The target was the nonstructural protein of Microvirus sp.

Target sequence: MKKLYAIIDTASTLIIGGVHVFAHDAAAIRFFGDLVGDPQTMMGRHPNDHNLLALASLDEETGELLTDGCPSVVVTGAALKASQQQAQEQAERSNG

Starting nanobody, numbered sequentially along the chain: EVQLVESGGGLVQAGGSLRLSCVASGIAVRNHDMAWYRQPPGNERDWVATIMPFITAYADSVKGRFTVSRDNAKNTLYLQMNSLEPEDTATYYCWDEDSKIWGQGTLVTVSS

Computed backbone of the complex, before any changes:
């Protein structure tokens, strides 16, 4: 089983950048976190305008998509950016 | 070179608790994305939990019962397992996502 994820633009309520398949939430968060941490991306420049959603589960053997009908927020871009900044400040103190 | 050594597994009755440890060498756990996986008898390894420097994430089957944490001073990753069920019976593995290194595993058996 894998899961389908998307990034939503909270201002337009539209999914951007397509649908992504990952094994679990942590893999999706790592992917989204690389975008939020990159100032050359829209997610990095505007983390407050982007959230990571879990859309459905995929049965890889049958191709069946399983959903409870409602996408769920895995993490907001704002919360993830704040956590990254806190972690970076701690790392700088340890190195500094 | 990176090494991960798990411990704390054993036999426990359903409803009980265990705390697993993963002692790391060759890396600083505070800087790495690290995870617990488990392999039930006769099945593939399943993701349990991941701790990143900035966030933690859990599989739905363990949310509210398991907690991942780390002690940076001891360079150790922990998995606190509460309200254990027979379905939690598995070999539990520590994984470092950044170096792609597995530990040796520690067996947890939950009896009814």
């Amino acid at each position: 089983m894998k899961k389908l994820y998307a990034i939503i633009d909270t201002a337009s309520t539209l999914i951007i950048g397509g649908v992504h398949v990952f094994a679990h939430d942590a893999a999706a968060i790592r992917f989204f976190g690389d975008l939020v941490g990159d100032p050359q991306t829209m997610m990095g420049r505007h983390p407050n305008d982007h959230n990571l959603l879990a859309l459905a589960s995929l049965d890889e053997e049958t191709g069946e998509l399983l959903t409870d009908g409602c996408p769920s927020v895995v993490v907001t871009g704002a919360a993830l950016k704040a956590s990254q900044q806190q972690a970076q400040e701690q790392a700088e103190r340890s190195n500094g | 070179e990176v090494q991960l050594v798990e411990s704390g597994g054993g036999l426990v009755q359903a409803g009980g608790s265990l705390r697993l440890s993963c002692v790391a060498s060759g890396i600083a756990v505070r800087n790495h994305d690290m995870a617990w996986y488990r392999q039930p008898p006769g099945n593939e390894r399943d993701w349990v939990a991941t701790i990143m420097p900035f966030i933690t994430a859990y599989a739905d089957s363990v949310k509210g019962r398991f907690t991942v944490s780390r002690d940076n001073a001891k360079n150790t990753l922990y998995l606190q397992m509460n309200s254990l069920e027979p379905e939690d019976t598995a070999t539990y593995y520590c994984w470092d996502e950044d170096s792609k290194i597995w530990g040796q595993g520690t067996l947890v058996t939950v009896s009814s």

Nothing was measured in the lab, so every structure and every effect described here is a computed prediction.

The first trial, Met52→Ile + Ala57→Leu, was predicted to bind far more loosely than the parent, the best design so far. In the parent's CDR2, Met52 lay against the target's Ile29 and Ala57 against its Ala26, both on one helix. The variant could not be placed reliably, and the starting design was kept. Leucine may have been too large beside that helix, or branched isoleucine a poor substitute for flexible methionine.

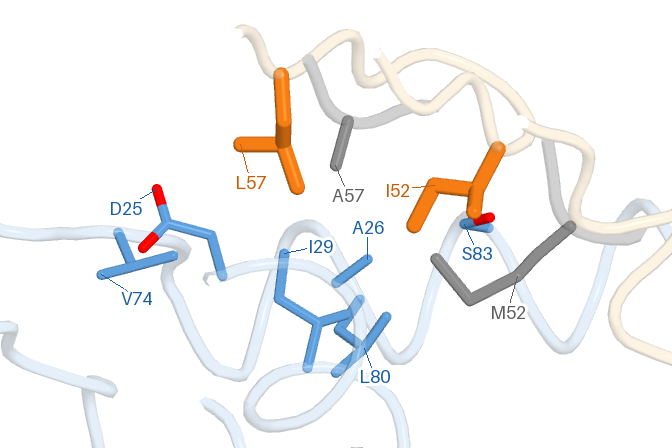
Ala57→Leu + Met52→Ile near target Ala26 and Ile29, with old side chains gray, new ones orange and target residues blue. In every panel, a dashed line is a polar contact in that particular model; the description keeps to bonds found in a majority of the models.

Altering the binder by Thr50→Val + Asp98→Trp left its predicted grip about as it was. Valine only grazed target Ala26, where threonine had packed. In CDR3, tryptophan gave up the salt bridge to target Arg30 and settled against target Ala87. The binder shifted, losing its other bridge to that arginine, from Asp33, while its Asn31 reached target Gln90 and its Pro53 backbone hydrogen-bonded to target Ser83. The new contacts apparently only offset the losses, and the parent stayed.

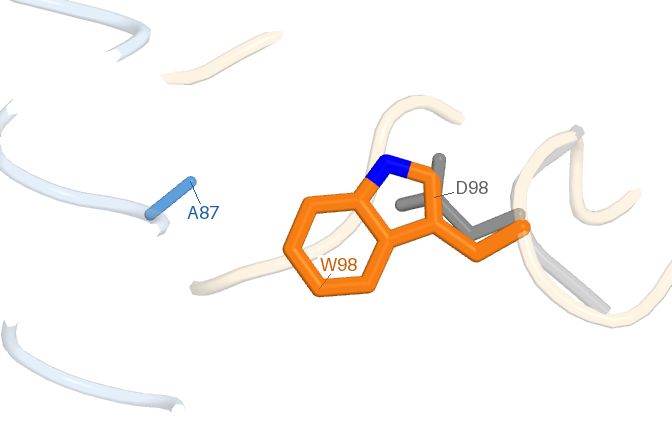
Asp98→Trp beside target Ala87, with the old binder superposed on the new pose.

Predicted binding with Phe54→His + Glu97→Val worsened sharply. Phe54, in CDR2, had rested on Leu80, Ser83 and Gln84 of a second target helix, with a backbone hydrogen bond to Ser83, while Glu97 in CDR3 had just brushed target Arg30. No dependable pose emerged. A smaller, more polar ring and the loss of an acid near the arginine were both plausible causes.

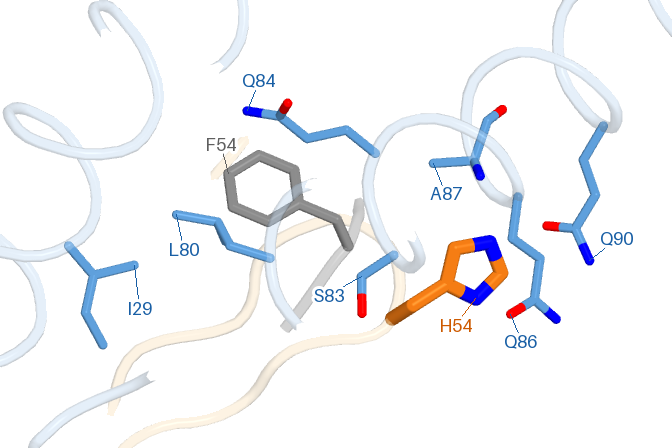
Phe54→His, overlaid on the earlier pose, near target Leu80, Ser83 and Gln84.

The computed effect of Asp33→Ser + Thr50→Arg on target engagement was a large reduction. Asp33, in CDR1, had packed against target Arg30 and paired with its charge, which serine cannot do. Arginine at binder position 50 brought a long, positive side chain to the small contact with target Ala26, close to that same arginine. Either could explain why the complex no longer had a well-defined arrangement.

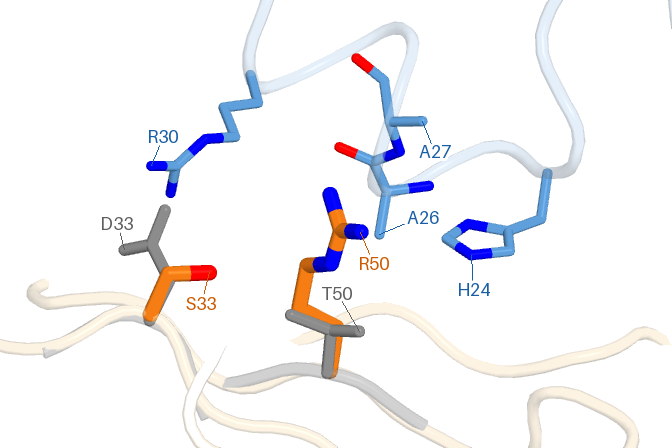
Thr50→Arg + Asp33→Ser, overlaid on the earlier pose, near target Ala26 and Arg30.

Thr50→Val + Phe54→Lys was indistinguishable from the parent in predicted binding and was not kept. Valine packed on target Ala26 and Ile29, but lysine only skimmed the helix that phenylalanine had covered, and the backbone bond to target Ser83 went. The binder moved, and its framework Tyr37 exchanged a hydrogen bond to target His24 for bonds to the backbone of Asp25 and Ala26. That rearrangement may have masked a cost at position 54.

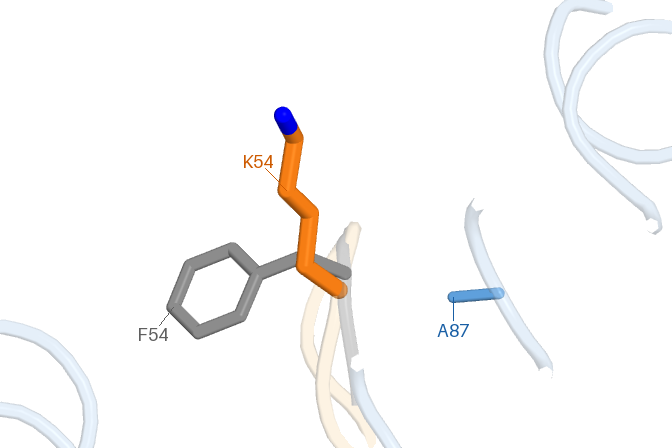
Phe54→Lys beside target Ala87, with the old binder superposed on the new pose.

When the binder took Ala57→Tyr + Asp98→Gln, its modelled grip loosened greatly. A large ring replaced the methyl that had faced target Ala26, and a neutral amide replaced an acid paired with target Arg30. The variant found no convincing pose. Since Asp98 had already been replaced once without a net loss, crowding at position 57 seemed the likelier cause.

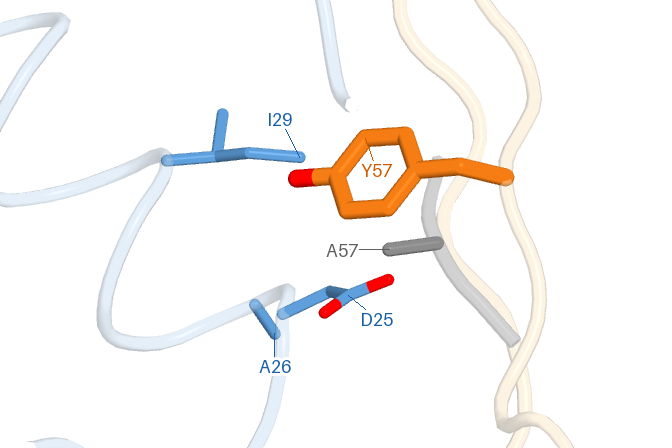
Ala57→Tyr near target Asp25, Ala26 and Ile29.

Binding with Arg30→Phe + Phe54→Leu was predicted to hold. The binder's own Arg30, in CDR1, had hardly reached the target's C-terminal end, whereas phenylalanine packed on target Gln90. Leu54 kept the backbone bond to target Ser83 and lay against Ala82, Ser83 and Gln86. The pose shifted, however, breaking the links from binder Asp33 to target Arg30 and from binder Tyr37 to target His24. Added packing seemed to balance lost polar contacts, and the parent was retained.

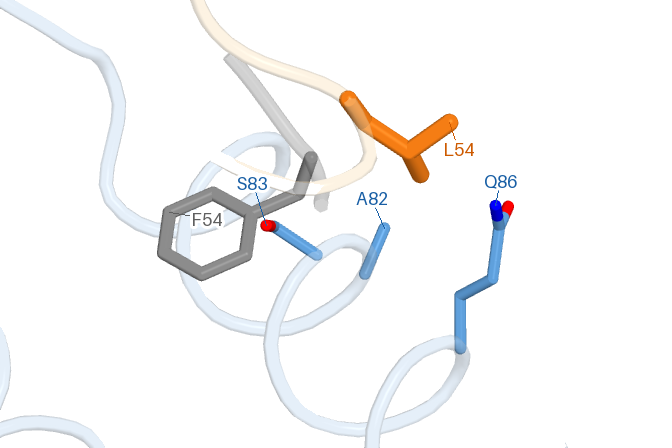
Phe54→Leu beside target Ala82, Ser83 and Gln86, with the old binder superposed on the new pose.

With Asp33→Glu + Met34→Leu in CDR1, computed target engagement improved, and this variant became the parent. Glu33 kept the salt bridge to target Arg30, though not aspartate's packing, and the arginine's other partner switched from binder Asp98 to Glu97. The longer acid may have allowed a better charge-pairing geometry. Neither residue at position 34 made a lasting target contact, but an indirect contribution from leucine could not be excluded.

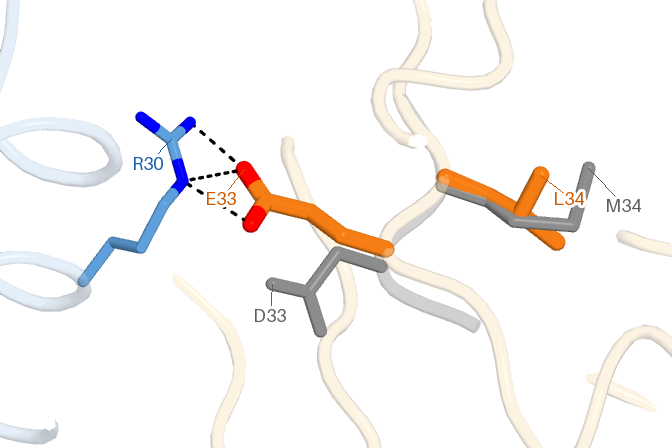
Asp33→Glu + Met34→Leu, with target Arg30.

Glu33→Tyr + Ala57→Phe was expected to bind much more weakly than the new parent. Tyrosine removed a charge that had paired with target Arg30, and phenylalanine put a ring where alanine had met target Ala26. No reliable pose remained. Every enlargement of Ala57 so far had ended this way, which suggested a tight space, although each had come with another mutation.

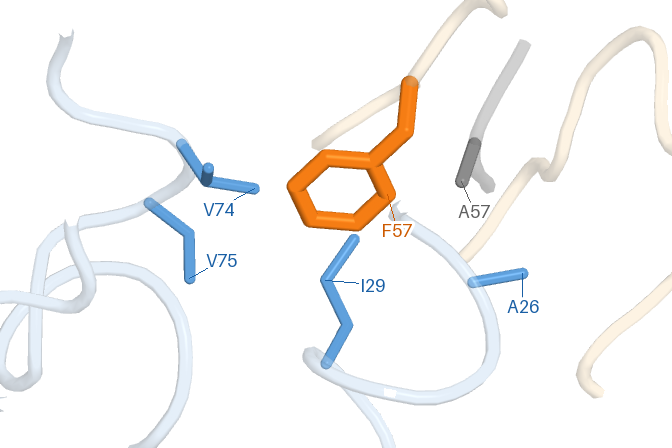
Ala57→Phe near target Ala26, Ile29, Val74 and Val75.

The single mutation Phe54→Ile loosened the predicted grip. Phenylalanine had covered target Leu80, Ser83 and Gln84, while isoleucine packed on Ala82 and Ser83. Binder Met52 also lost touch with target Ala26, and a new salt bridge from framework Asp60 to target Lys3 did not compensate. Hydrophobicity alone seemed insufficient here, perhaps because a side chain branched next to the backbone fitted the helix poorly.

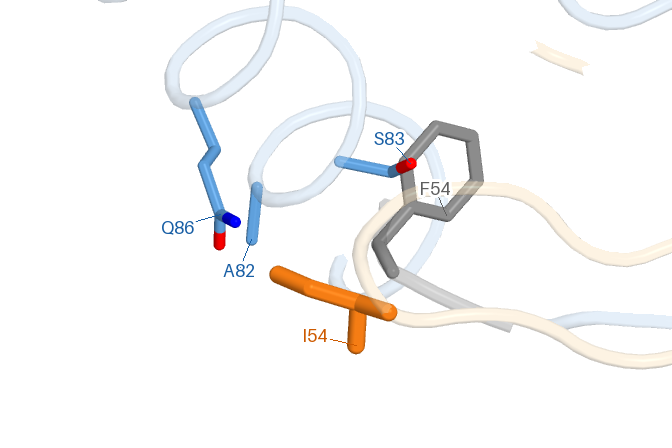
Phe54→Ile beside target Ala82, Ser83 and Gln86, with the old binder superposed on the new pose.

Modelled binding with Ala57→Gly fell steeply. Without the methyl, position 57 had no steady hold on target Ala26, and binder Met52 lost that residue too, although binder Ile55 gained target Ile29. Glycine probably left a gap and made the CDR2 backbone more mobile. Taken with the larger replacements, this suggested that alanine was just the size the site could use.

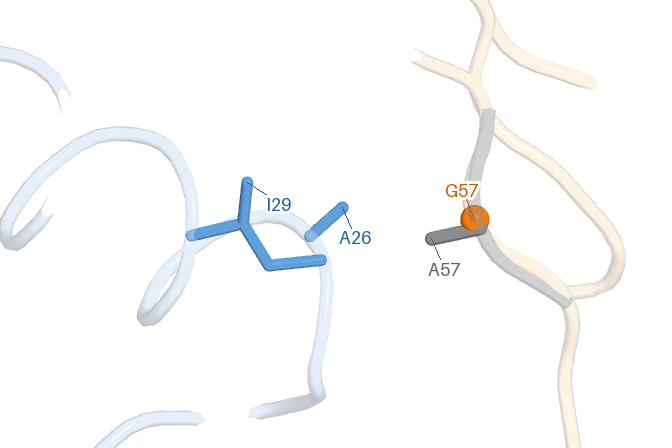
Ala57→Gly near target Ala26 and Ile29.

The predicted effect of Thr50→Trp on engagement was a severe drop. Threonine had sat directly against target Ala26, and with tryptophan the binder could no longer be positioned with confidence. Here there was no second mutation to share the blame. Valine had been tolerated, while the variants with arginine or tryptophan had lost the pose, so I inferred that the helix came too close to admit a large side chain.

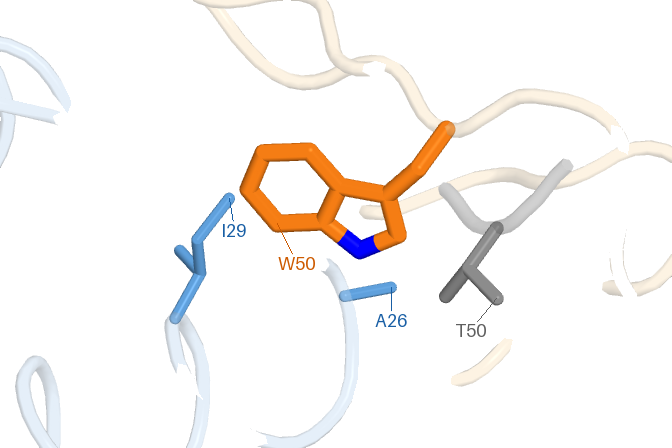
Thr50→Trp near target Ala26 and Ile29.

Pro53→Asn was predicted to bind more tightly than the parent and was carried forward. Proline, in CDR2, had made only glancing contact with target Ala87, whereas asparagine packed on both Ser83 and Ala87. Binder Phe54 now reached target Gln90, binder Ile55 met target Ile29, and the bridge from binder Asp60 to target Lys3 formed. Removing proline's backbone constraint may have let the loop settle, so the gain need not have come from the amide itself.

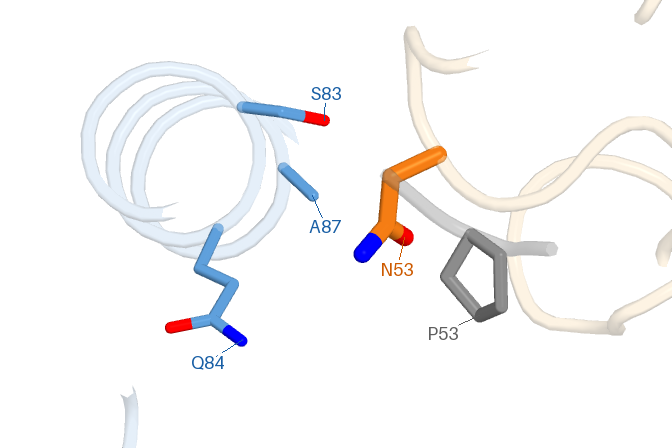
Pro53→Asn beside target Ser83, Gln84 and Ala87.

Changing the binder by Arg30→Lys + Phe54→His weakened its expected grip. Lys30 hydrogen-bonded to target Ser94, which the arginine had only grazed. His54 kept the backbone bond to target Ser83 but packed only on Gln86, where phenylalanine had spanned Ser83, Gln86, Ala87 and Gln90. A hydrogen bond at the edge of the interface was probably poor payment for that lost surface.

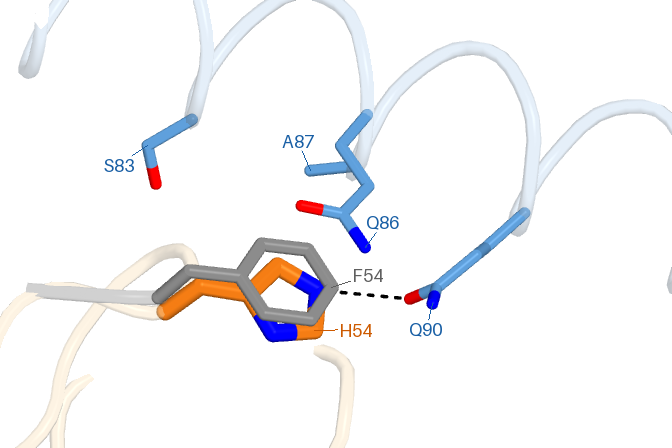
Phe54→His beside target Ser83, Gln86, Ala87 and Gln90.

Predicted binding with Thr50→Ala + Phe54→Leu improved, and the pair joined the parent. Ala50 made lighter contact with target Ala26 than threonine had. Leu54 covered less than phenylalanine, packing on target Ser83 and Gln86, but kept the backbone bond to Ser83. Binder Asn53 meanwhile gained hydrogen bonds to target Gln86 and to the side chain and backbone of Ser83. The smaller residues may have let CDR2 seat better, though their separate contributions were unresolved.

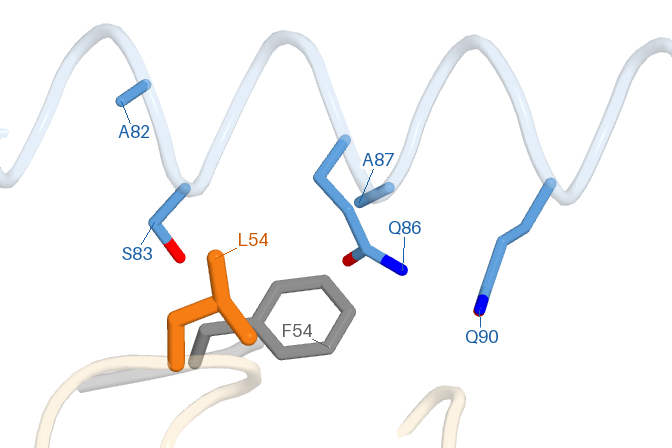
Phe54→Leu beside target Ala82, Ser83, Gln86, Ala87 and Gln90.

With Asn31→Asp + Asn53→Gly, computed engagement was comparable to that of the parent, which stayed in place. Position 31, in CDR1, had no stable target contact before or after. Gly53 lost the asparagine's hydrogen bonds to target Ser83 and Gln86 and scarcely met Ser83. The contacts did not explain why this cost nothing overall, but it fitted the idea that freedom from proline mattered more than the amide.

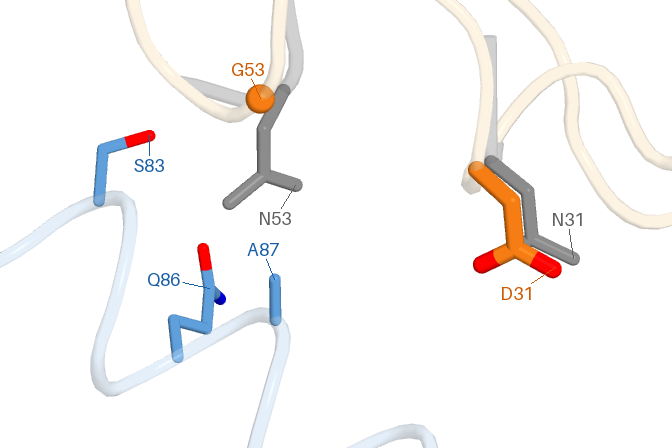
Asn53→Gly + Asn31→Asp, with target Ser83, Gln86 and Ala87.

Leu54→Lys was predicted to bind more loosely than the parent. Lysine still lay against target Gln86, but both the packing and the backbone bond to Ser83 disappeared, as did the hydrogen bond from binder Asn53 to Gln86. A flexible, charged side chain seemed to anchor the loop less well than leucine. Its earlier tolerance had come alongside Val50 and in a shifted pose.

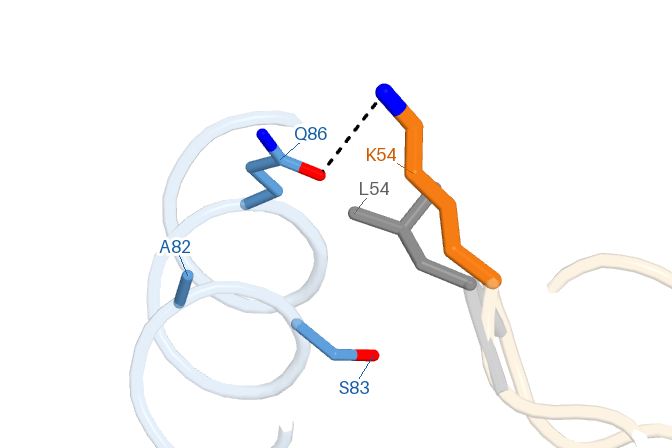
Leu54→Lys beside target Ala82, Ser83 and Gln86.

The best design overall therefore carried Asp33→Glu + Met34→Leu + Thr50→Ala + Pro53→Asn + Phe54→Leu. It had a confidently modelled interface and was predicted to bind far better than the starting nanobody.

Final sequence: EVQLVESGGGLVQAGGSLRLSCVASGIAVRNHELAWYRQPPGNERDWVAAIMNLITAYADSVKGRFTVSRDNAKNTLYLQMNSLEPEDTATYYCWDEDSKIWGQGTLVTVSS

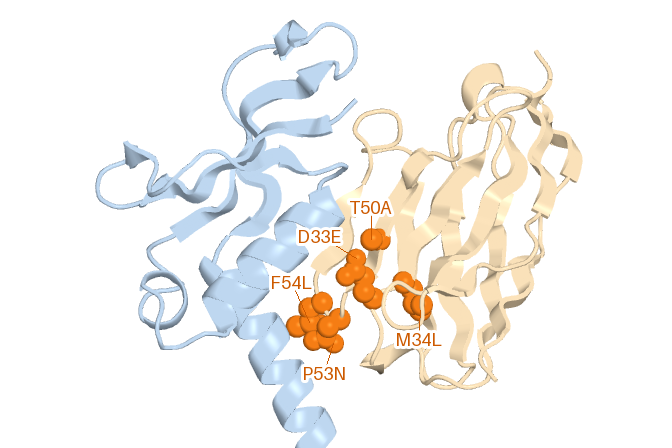
The whole final complex, with the target pale blue, the binder pale orange and side chains that differ from the start as orange spheres.

Against the target helix bearing Ala26 and Ile29, the predictions favored a close, nonpolar fit: a small residue at binder position 50, alanine at 57, and Met52 lying across both target residues. Binder Ile55 linked this patch to target Val75, Ala79, Leu80 and Ser83. Target Arg30 was best met by acids, Glu33 and Glu97 in the final binder. The framework, never varied, supplied Tyr37 and Trp47 against target His24, with salt bridges from Asp60 to target Lys3 and from Lys63 to target Asp25.

Along the second helix, the predictions favored leucine or phenylalanine at binder position 54, with its backbone bonded to target Ser83, and asparagine over proline at 53, where glycine also appeared tolerable. They argued against bulk at 50 or 57, glycine at 57, and isoleucine or lysine at 54. On the weaker evidence of paired mutations, they also disfavored histidine at 54 and replacing the acid at 33 with a neutral side chain.